# Mutations in a minibinder against a bacterial tetratricopeptide repeat protein

The surface that this binder covered on its target, a bacterial tetratricopeptide repeat protein, comprised the N-terminal loop and the helices that follow it, a mixture of aromatic, aliphatic and charged side chains. The binder was a helical protein of 81 residues. All structures and binding outcomes here were computed, and none was measured.

Target sequence: MYDFNHLERRAKELIASGNAADAIKIYLFMADGDQSLDAGYLGERLGECYENLGDLHAAKYWYGRAVEENPDIRQASVEARKRLHQIGIDPFLGDAEKKS

Starting binder sequence: SSVKEELAEVIKEVLEVAKKAGASESSLREVEDILEDLKKAESPADILRVIANLAQVVVRELKKKISWRIIDKLIELIIKV

Predicted starting complex, target first:
Amino acid sequence: MYDFNHLERRAKELIASGNAADAIKIYLFMADGDQSLDAGYLGERLGECYENLGDLHAAKYWYGRAVEENPDIRQASVEARKRLHQIGIDPFLGDAEKKS
Amino acid sequence: SSVKEELAEVIKEVLEVAKKAGASESSLREVEDILEDLKKAESPADILRVIANLAQVVVRELKKKISWRIIDKLIELIIKV
Repeated sequence: MYDFNHLERRAKELIASGNAADAIKIYLFMADGDQSLDAGYLGERLGECYENLGDLHAAKYWYGRAVEENPDIRQASVEARKRLHQIGIDPFLGDAEKKS
Repeated sequence: SSVKEELAEVIKEVLEVAKKAGASESSLREVEDILEDLKKAESPADILRVIANLAQVVVRELKKKISWRIIDKLIELIIKV
């Protein structure tokens, strides 16, 4: 796999210009090539992008993936999952109907 | 059609740049193989894999001035897939 620095630089530029949806496409491309999500880093970035777009279910899913890969390092994702849980967001796993 | 056609043009451009830069025969063959893979590509996942393979060759073999421009083009195509 080639150097992710250029991909991520472009993704961050897209986020800064308000194009988080396009940044997600880049991060998903990177994540497909890295099963560990770069020790959960890519999951955290995807969670932040989806949260920026207001897709809080997808955001919580990706924060969860980040925590699964590296809970000790991905404390921001741990905290984001808690925050989203507290406002009733369902992370796929068996509680799709809990939110009202 | 347009993403696959655009990617084919990028691959051909990479091949010409590689020839002009004096890339090894194995690198030239690798780029030609990637073009053949694109011809066989049927799904978005196939196309994304072609892009990934091309970008790896570009960064590894052609990381002089021109690789950044080609990388930016490949990123645009990732977004379009």

Each mutant of the binder was compared with the parent sequence, meaning the best design at that point.

1. A52V changed an alanine on binder helix 3 that rested against the target's F29. With this mutation, the complex was predicted to form less readily. No reliable binding pose emerged. Valine branches close to the backbone, which may have been awkward in a helix so near the ring.

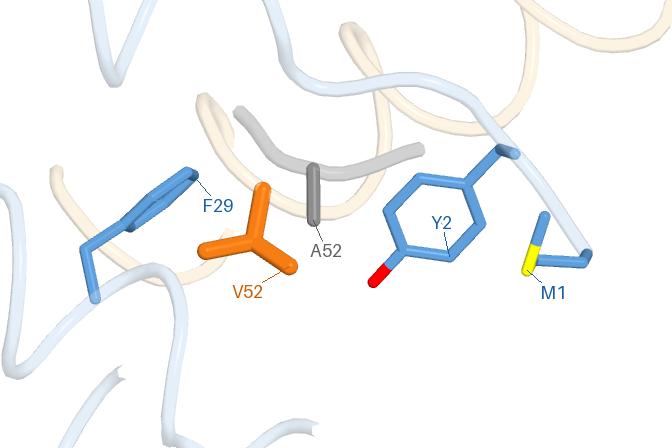
A52V beside target M1, Y2 and F29, with the old side chain gray, the new one orange and target residues blue. Each close-up shows one of several predicted models, with close polar atoms joined by dashes; only those that persist from model to model count as bonds in the text.

2. L48V/I78H altered a helix 3 leucine that grazed target F29 and a helix 4 isoleucine that packed against it. The binder ended up with worse predicted binding. It could not be placed with confidence, and the effects of the two mutations could not be separated.

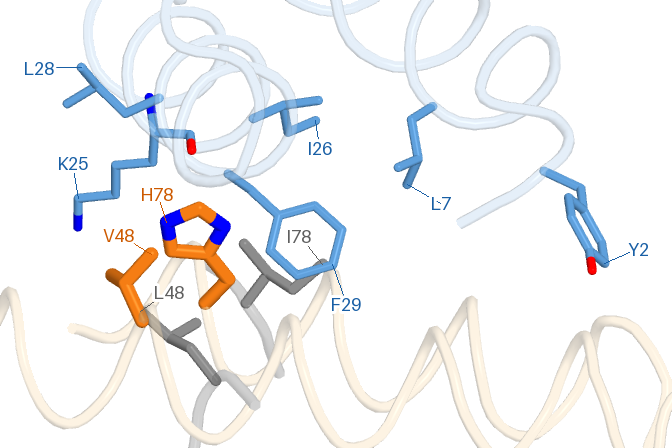
L48V/I78H with target Y2, L7, K25, I26, L28 and F29.

3. I78L exchanged that same isoleucine against target F29 for its isomer. On assessment, the mutant underperformed the parent sequence in predicted binding. Its position on the target was uncertain. Since size and hydrophobicity hardly changed, side-chain shape probably mattered.

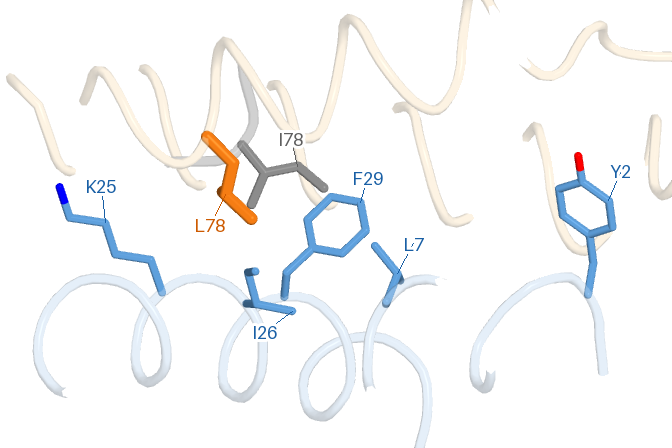
I78L with target Y2, L7, K25, I26 and F29.

4. I78M put an unbranched side chain at the same contact with target F29. Set against the parent sequence, its computed binding was inferior. Again there was no dependable pose, and flexible methionine may have been a poor substitute for the compact isoleucine.

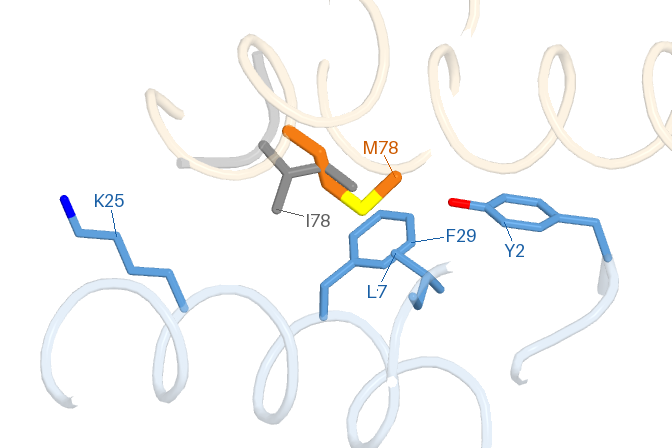
I78M laid onto the parent's pose, with target Y2, L7, K25 and F29.

5. Q56N shortened a helix 3 glutamine that brushed target M1 and Y2. With it in place, the binder was predicted to roughly match the parent sequence, which was retained. Asparagine made the same light contacts, suggesting that either amide would serve.

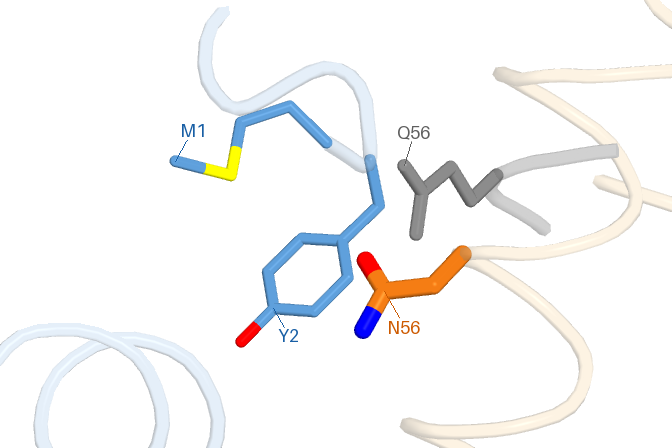
Q56N with target M1 and Y2.

6. L48K put a positive charge in place of the leucine at the edge of target F29. The complex was expected to form less readily. No convincing pose was available to show why, although a charge might be unwelcome beside a hydrophobic patch.

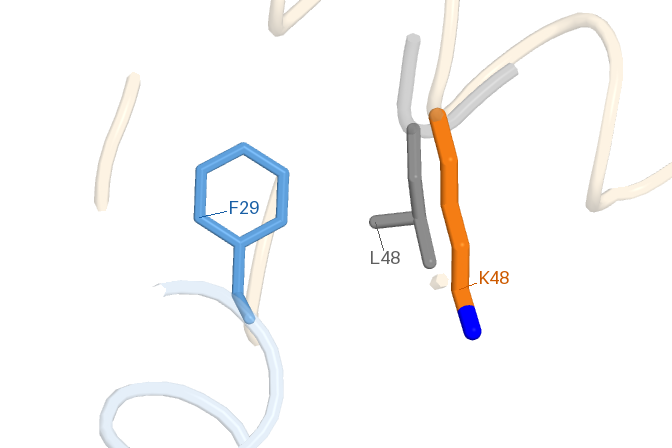
L48K with target F29.

7. Q56Y introduced an aromatic ring where glutamine lightly met target M1 and Y2. Modelled binding ended up worse. The binder had no well-defined placement, so crowding of the target's N-terminus was only a possible explanation.

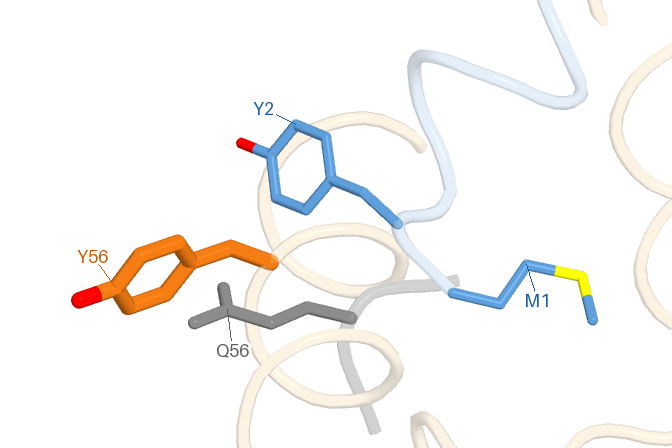
Q56Y with target M1 and Y2.

8. Q56G removed the side chain near target M1 and Y2 altogether. This mutant fell short of the parent sequence in the predictions. Its pose was also unresolved. Glycine may have loosened helix 3, and of the residues tried here, the medium-sized amides fared best.

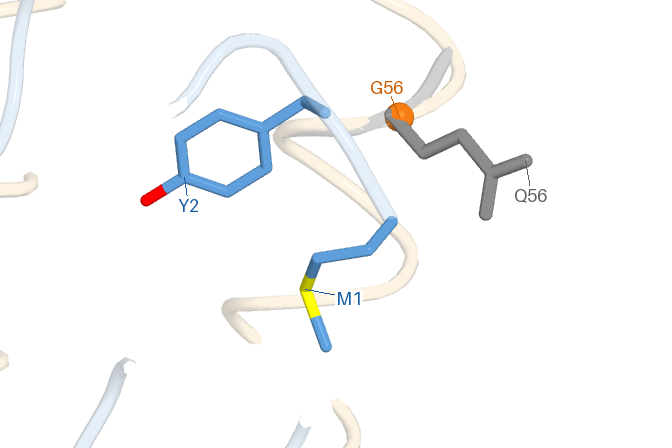
Q56G laid onto the parent's pose, with target M1 and Y2.

9. I78E replaced the isoleucine on target F29 with an acid. Compared with the parent sequence, its predicted binding was poorer. No trustworthy pose was found. Burying a carboxylate is costly, but the leucine and methionine results suggested that losing isoleucine's shape was itself a handicap.

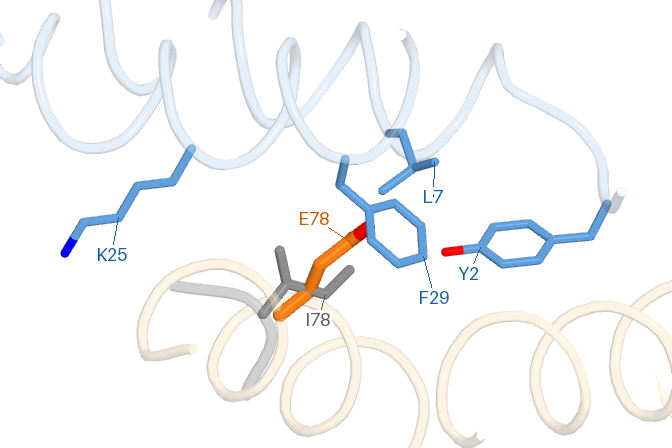
I78E laid onto the parent's pose, with target Y2, L7, K25 and F29.

10. W68D swapped a helix 4 tryptophan lying against target H6 for a small acid. With aspartate in place, the binder was predicted to outbind the parent sequence by a wide margin, and it became the new parent. D68 still packed against H6 and now hydrogen-bonded to it, while binder V59 gained contact with target D3. A compact polar partner apparently suited the histidine well enough to outweigh the nearby like charge of D3.

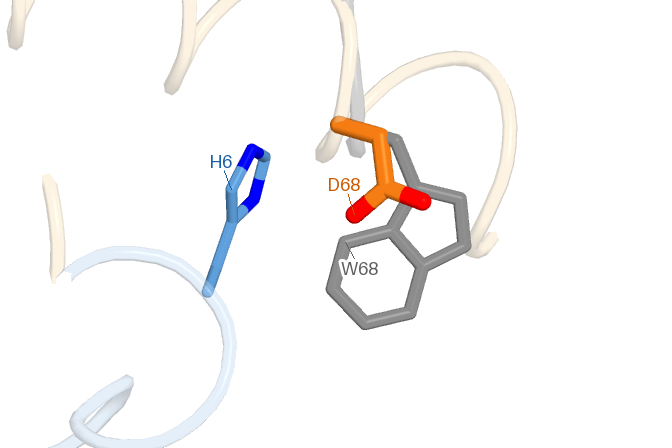
W68D with target H6.

11. L48Q changed the helix 3 leucine, which in the new parent sequence packed against target F29. The complex was predicted to form far less readily. Glutamine made no persistent contact with the target. Together with L48K, this suggested that a polar side chain was a poor replacement here.

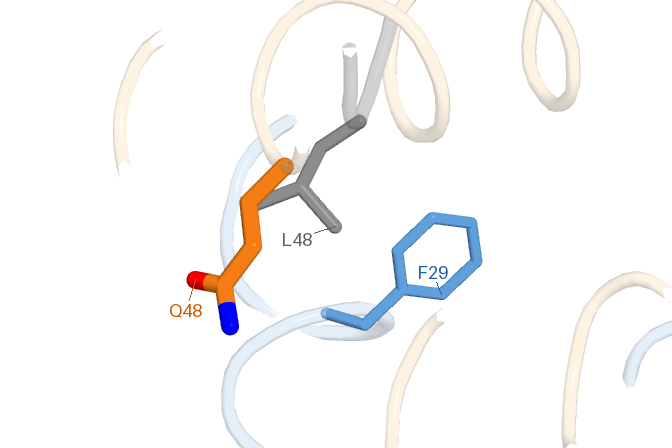
L48Q with target F29.

12. A52Y greatly enlarged the alanine facing target F29. Predicted binding came out about the same, and the parent sequence was kept. Tyrosine reached target Y2 as well as F29, without evident benefit. There seemed to be room for bulk, so valine's difficulty may have been its branching, though it was tested in an earlier parent.

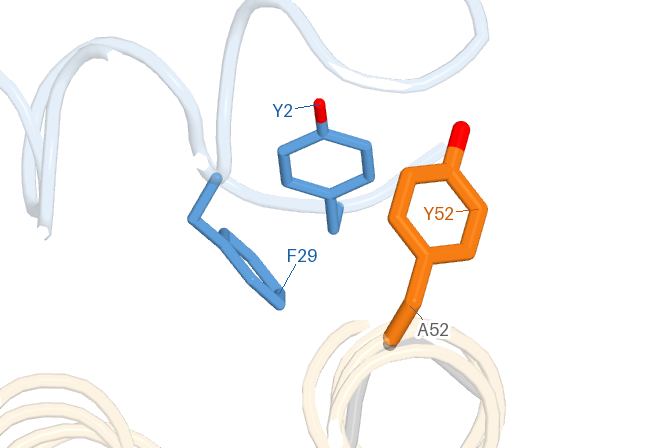
A52Y with target Y2 and F29.

13. A52M/I75F changed both the alanine on target F29 and a helix 4 isoleucine that touched target L7, R10 and I26. On assessment, the mutant outperformed the parent sequence in computed binding, and both mutations were carried forward. Each position kept its partners, with M52 adding target F4 and F75 adding target L14. Binder A55 and V59 also met F4, and binder I71 met L7. Broader hydrophobic packing was the likely cause, but neither mutation was tested alone.

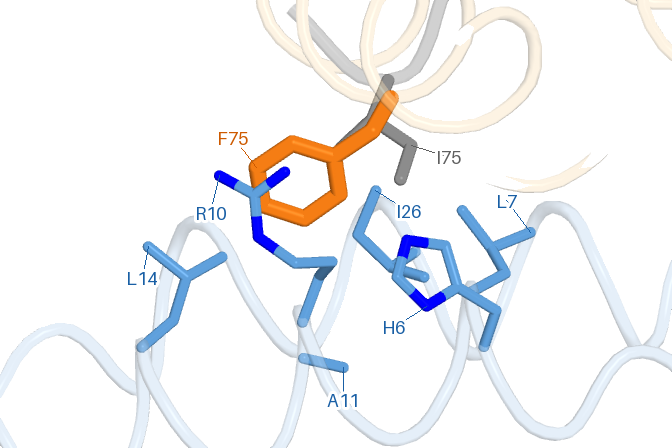
I75F with target H6, L7, R10, A11, L14 and I26.

14. I71Y replaced the helix 4 isoleucine that sat against target H6 and L7. Set against the parent sequence, its predicted binding was superior, and it became the parent. Tyrosine kept both contacts, packed against target D3 and hydrogen-bonded to its backbone, plausibly anchoring the N-terminal loop. Binder M52 gained target Y2 and G33, and binder Q56 settled against target M1, while the binder's M52, A55 and V59 all lost target F4.

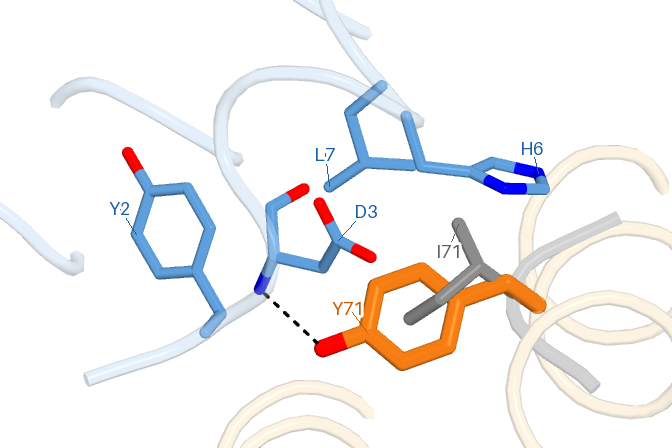
I71Y with target Y2, D3, H6 and L7.

15. F75D put an acid in place of the ring spanning target R10, L14 and I26. With this change, the binder was predicted to fall far below the parent sequence. D75 hydrogen-bonded to target H6 and still touched R10, but no longer reached L14 or I26. Among other shifts, the salt bridge from binder K64 to target D3 disappeared. The new hydrogen bond apparently could not make up for the lost hydrophobic cover.

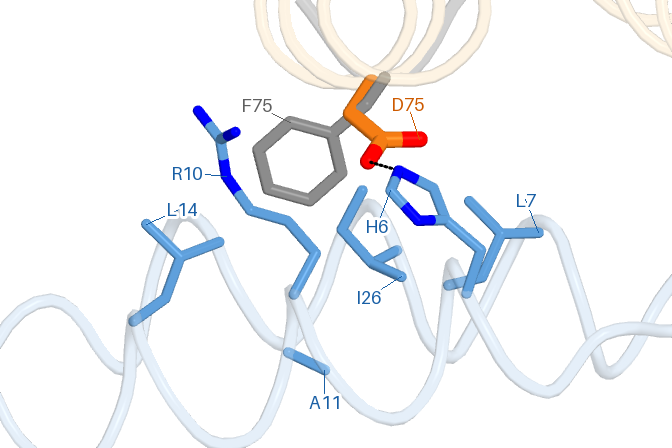
F75D with target H6, L7, R10, A11, L14 and I26.

16. V59E changed a helix 3 valine nestled against target Y2 and D3. The complex was expected to form much less readily. Glutamate lost that packing and brought its negative charge close to D3, and both effects probably hurt. Unlike binder D68, it made no compensating hydrogen bond. Binder Q56 and Y71 also lost their packing against target M1 and L7, respectively.

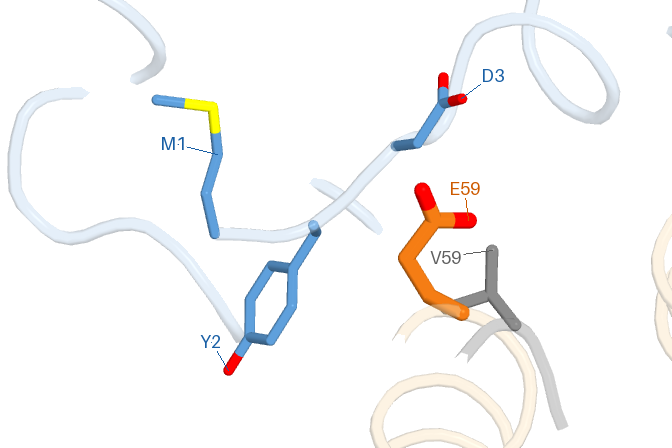
V59E with target M1, Y2 and D3.

17. I78T/I79V shortened two helix 4 isoleucines. I78 lay against target I26 and F29, while I79 touched target D22 and I26 and made a backbone hydrogen bond with target K25. The binder ended up with worse predicted binding. It adopted a different pose, in which T78 hydrogen-bonded to target H6 and contacted target L7, and V79 only skimmed H6. The isoleucines may have helped hold the helix in register, though the loss could not be assigned to either mutation.

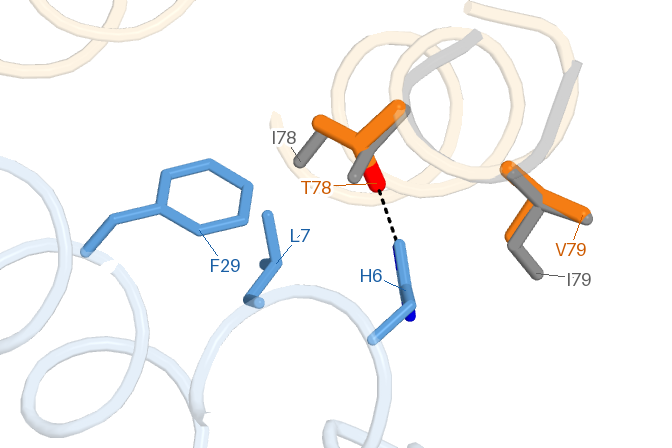
I78T/I79V with target H6, L7 and F29, the old binder laid onto the new pose.

The best design overall was mutant 14, which carried A52M/W68D/I71Y/I75F. It was predicted to bind far better than the starting sequence, and its interface was modelled with confidence.

Final binder sequence: SSVKEELAEVIKEVLEVAKKAGASESSLREVEDILEDLKKAESPADILRVIMNLAQVVVRELKKKISDRIYDKLFELIIKV

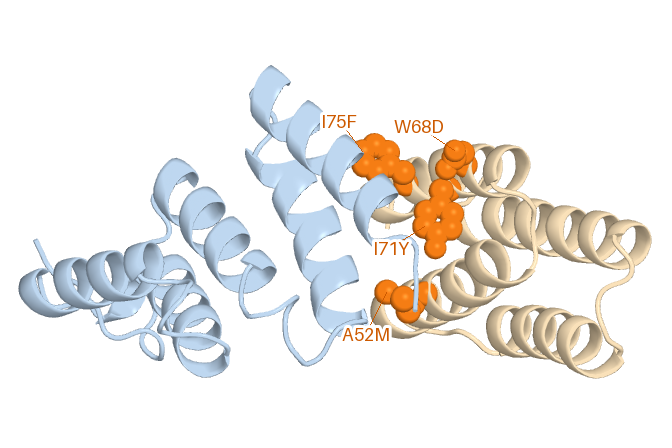
The whole final complex, with the target pale blue, the binder pale orange and side chains that differ from the start as orange spheres.

Against this target, the predictions favored hydrophobic cover from L14 across I26 to F29. On the binder, I51, M52 and I78 surrounded target F29, while F75, I78 and I79 shared target I26 and F75 extended to L14. Isoleucine was preferred at binder position 78 over every alternative tried, and a large nonpolar residue suited 75. Position 52 accepted long side chains, and leucine was best left at 48.

Around target D3, H6 and R10, the predictions favored well-placed polar groups on the binder: a small hydrogen-bonding residue at 68 and a tyrosine at 71 that could reach the loop backbone. Binder K64 formed a salt bridge with D3, and binder D72 and E76 did so with R10, although these three were never varied. Beside the target's first residues, valine suited binder position 59 and an amide suited 56. The predicted choices to avoid were acids at 59, 75 or 78, lysine or glutamine at 48, valine at 52, and glycine or tyrosine at 56.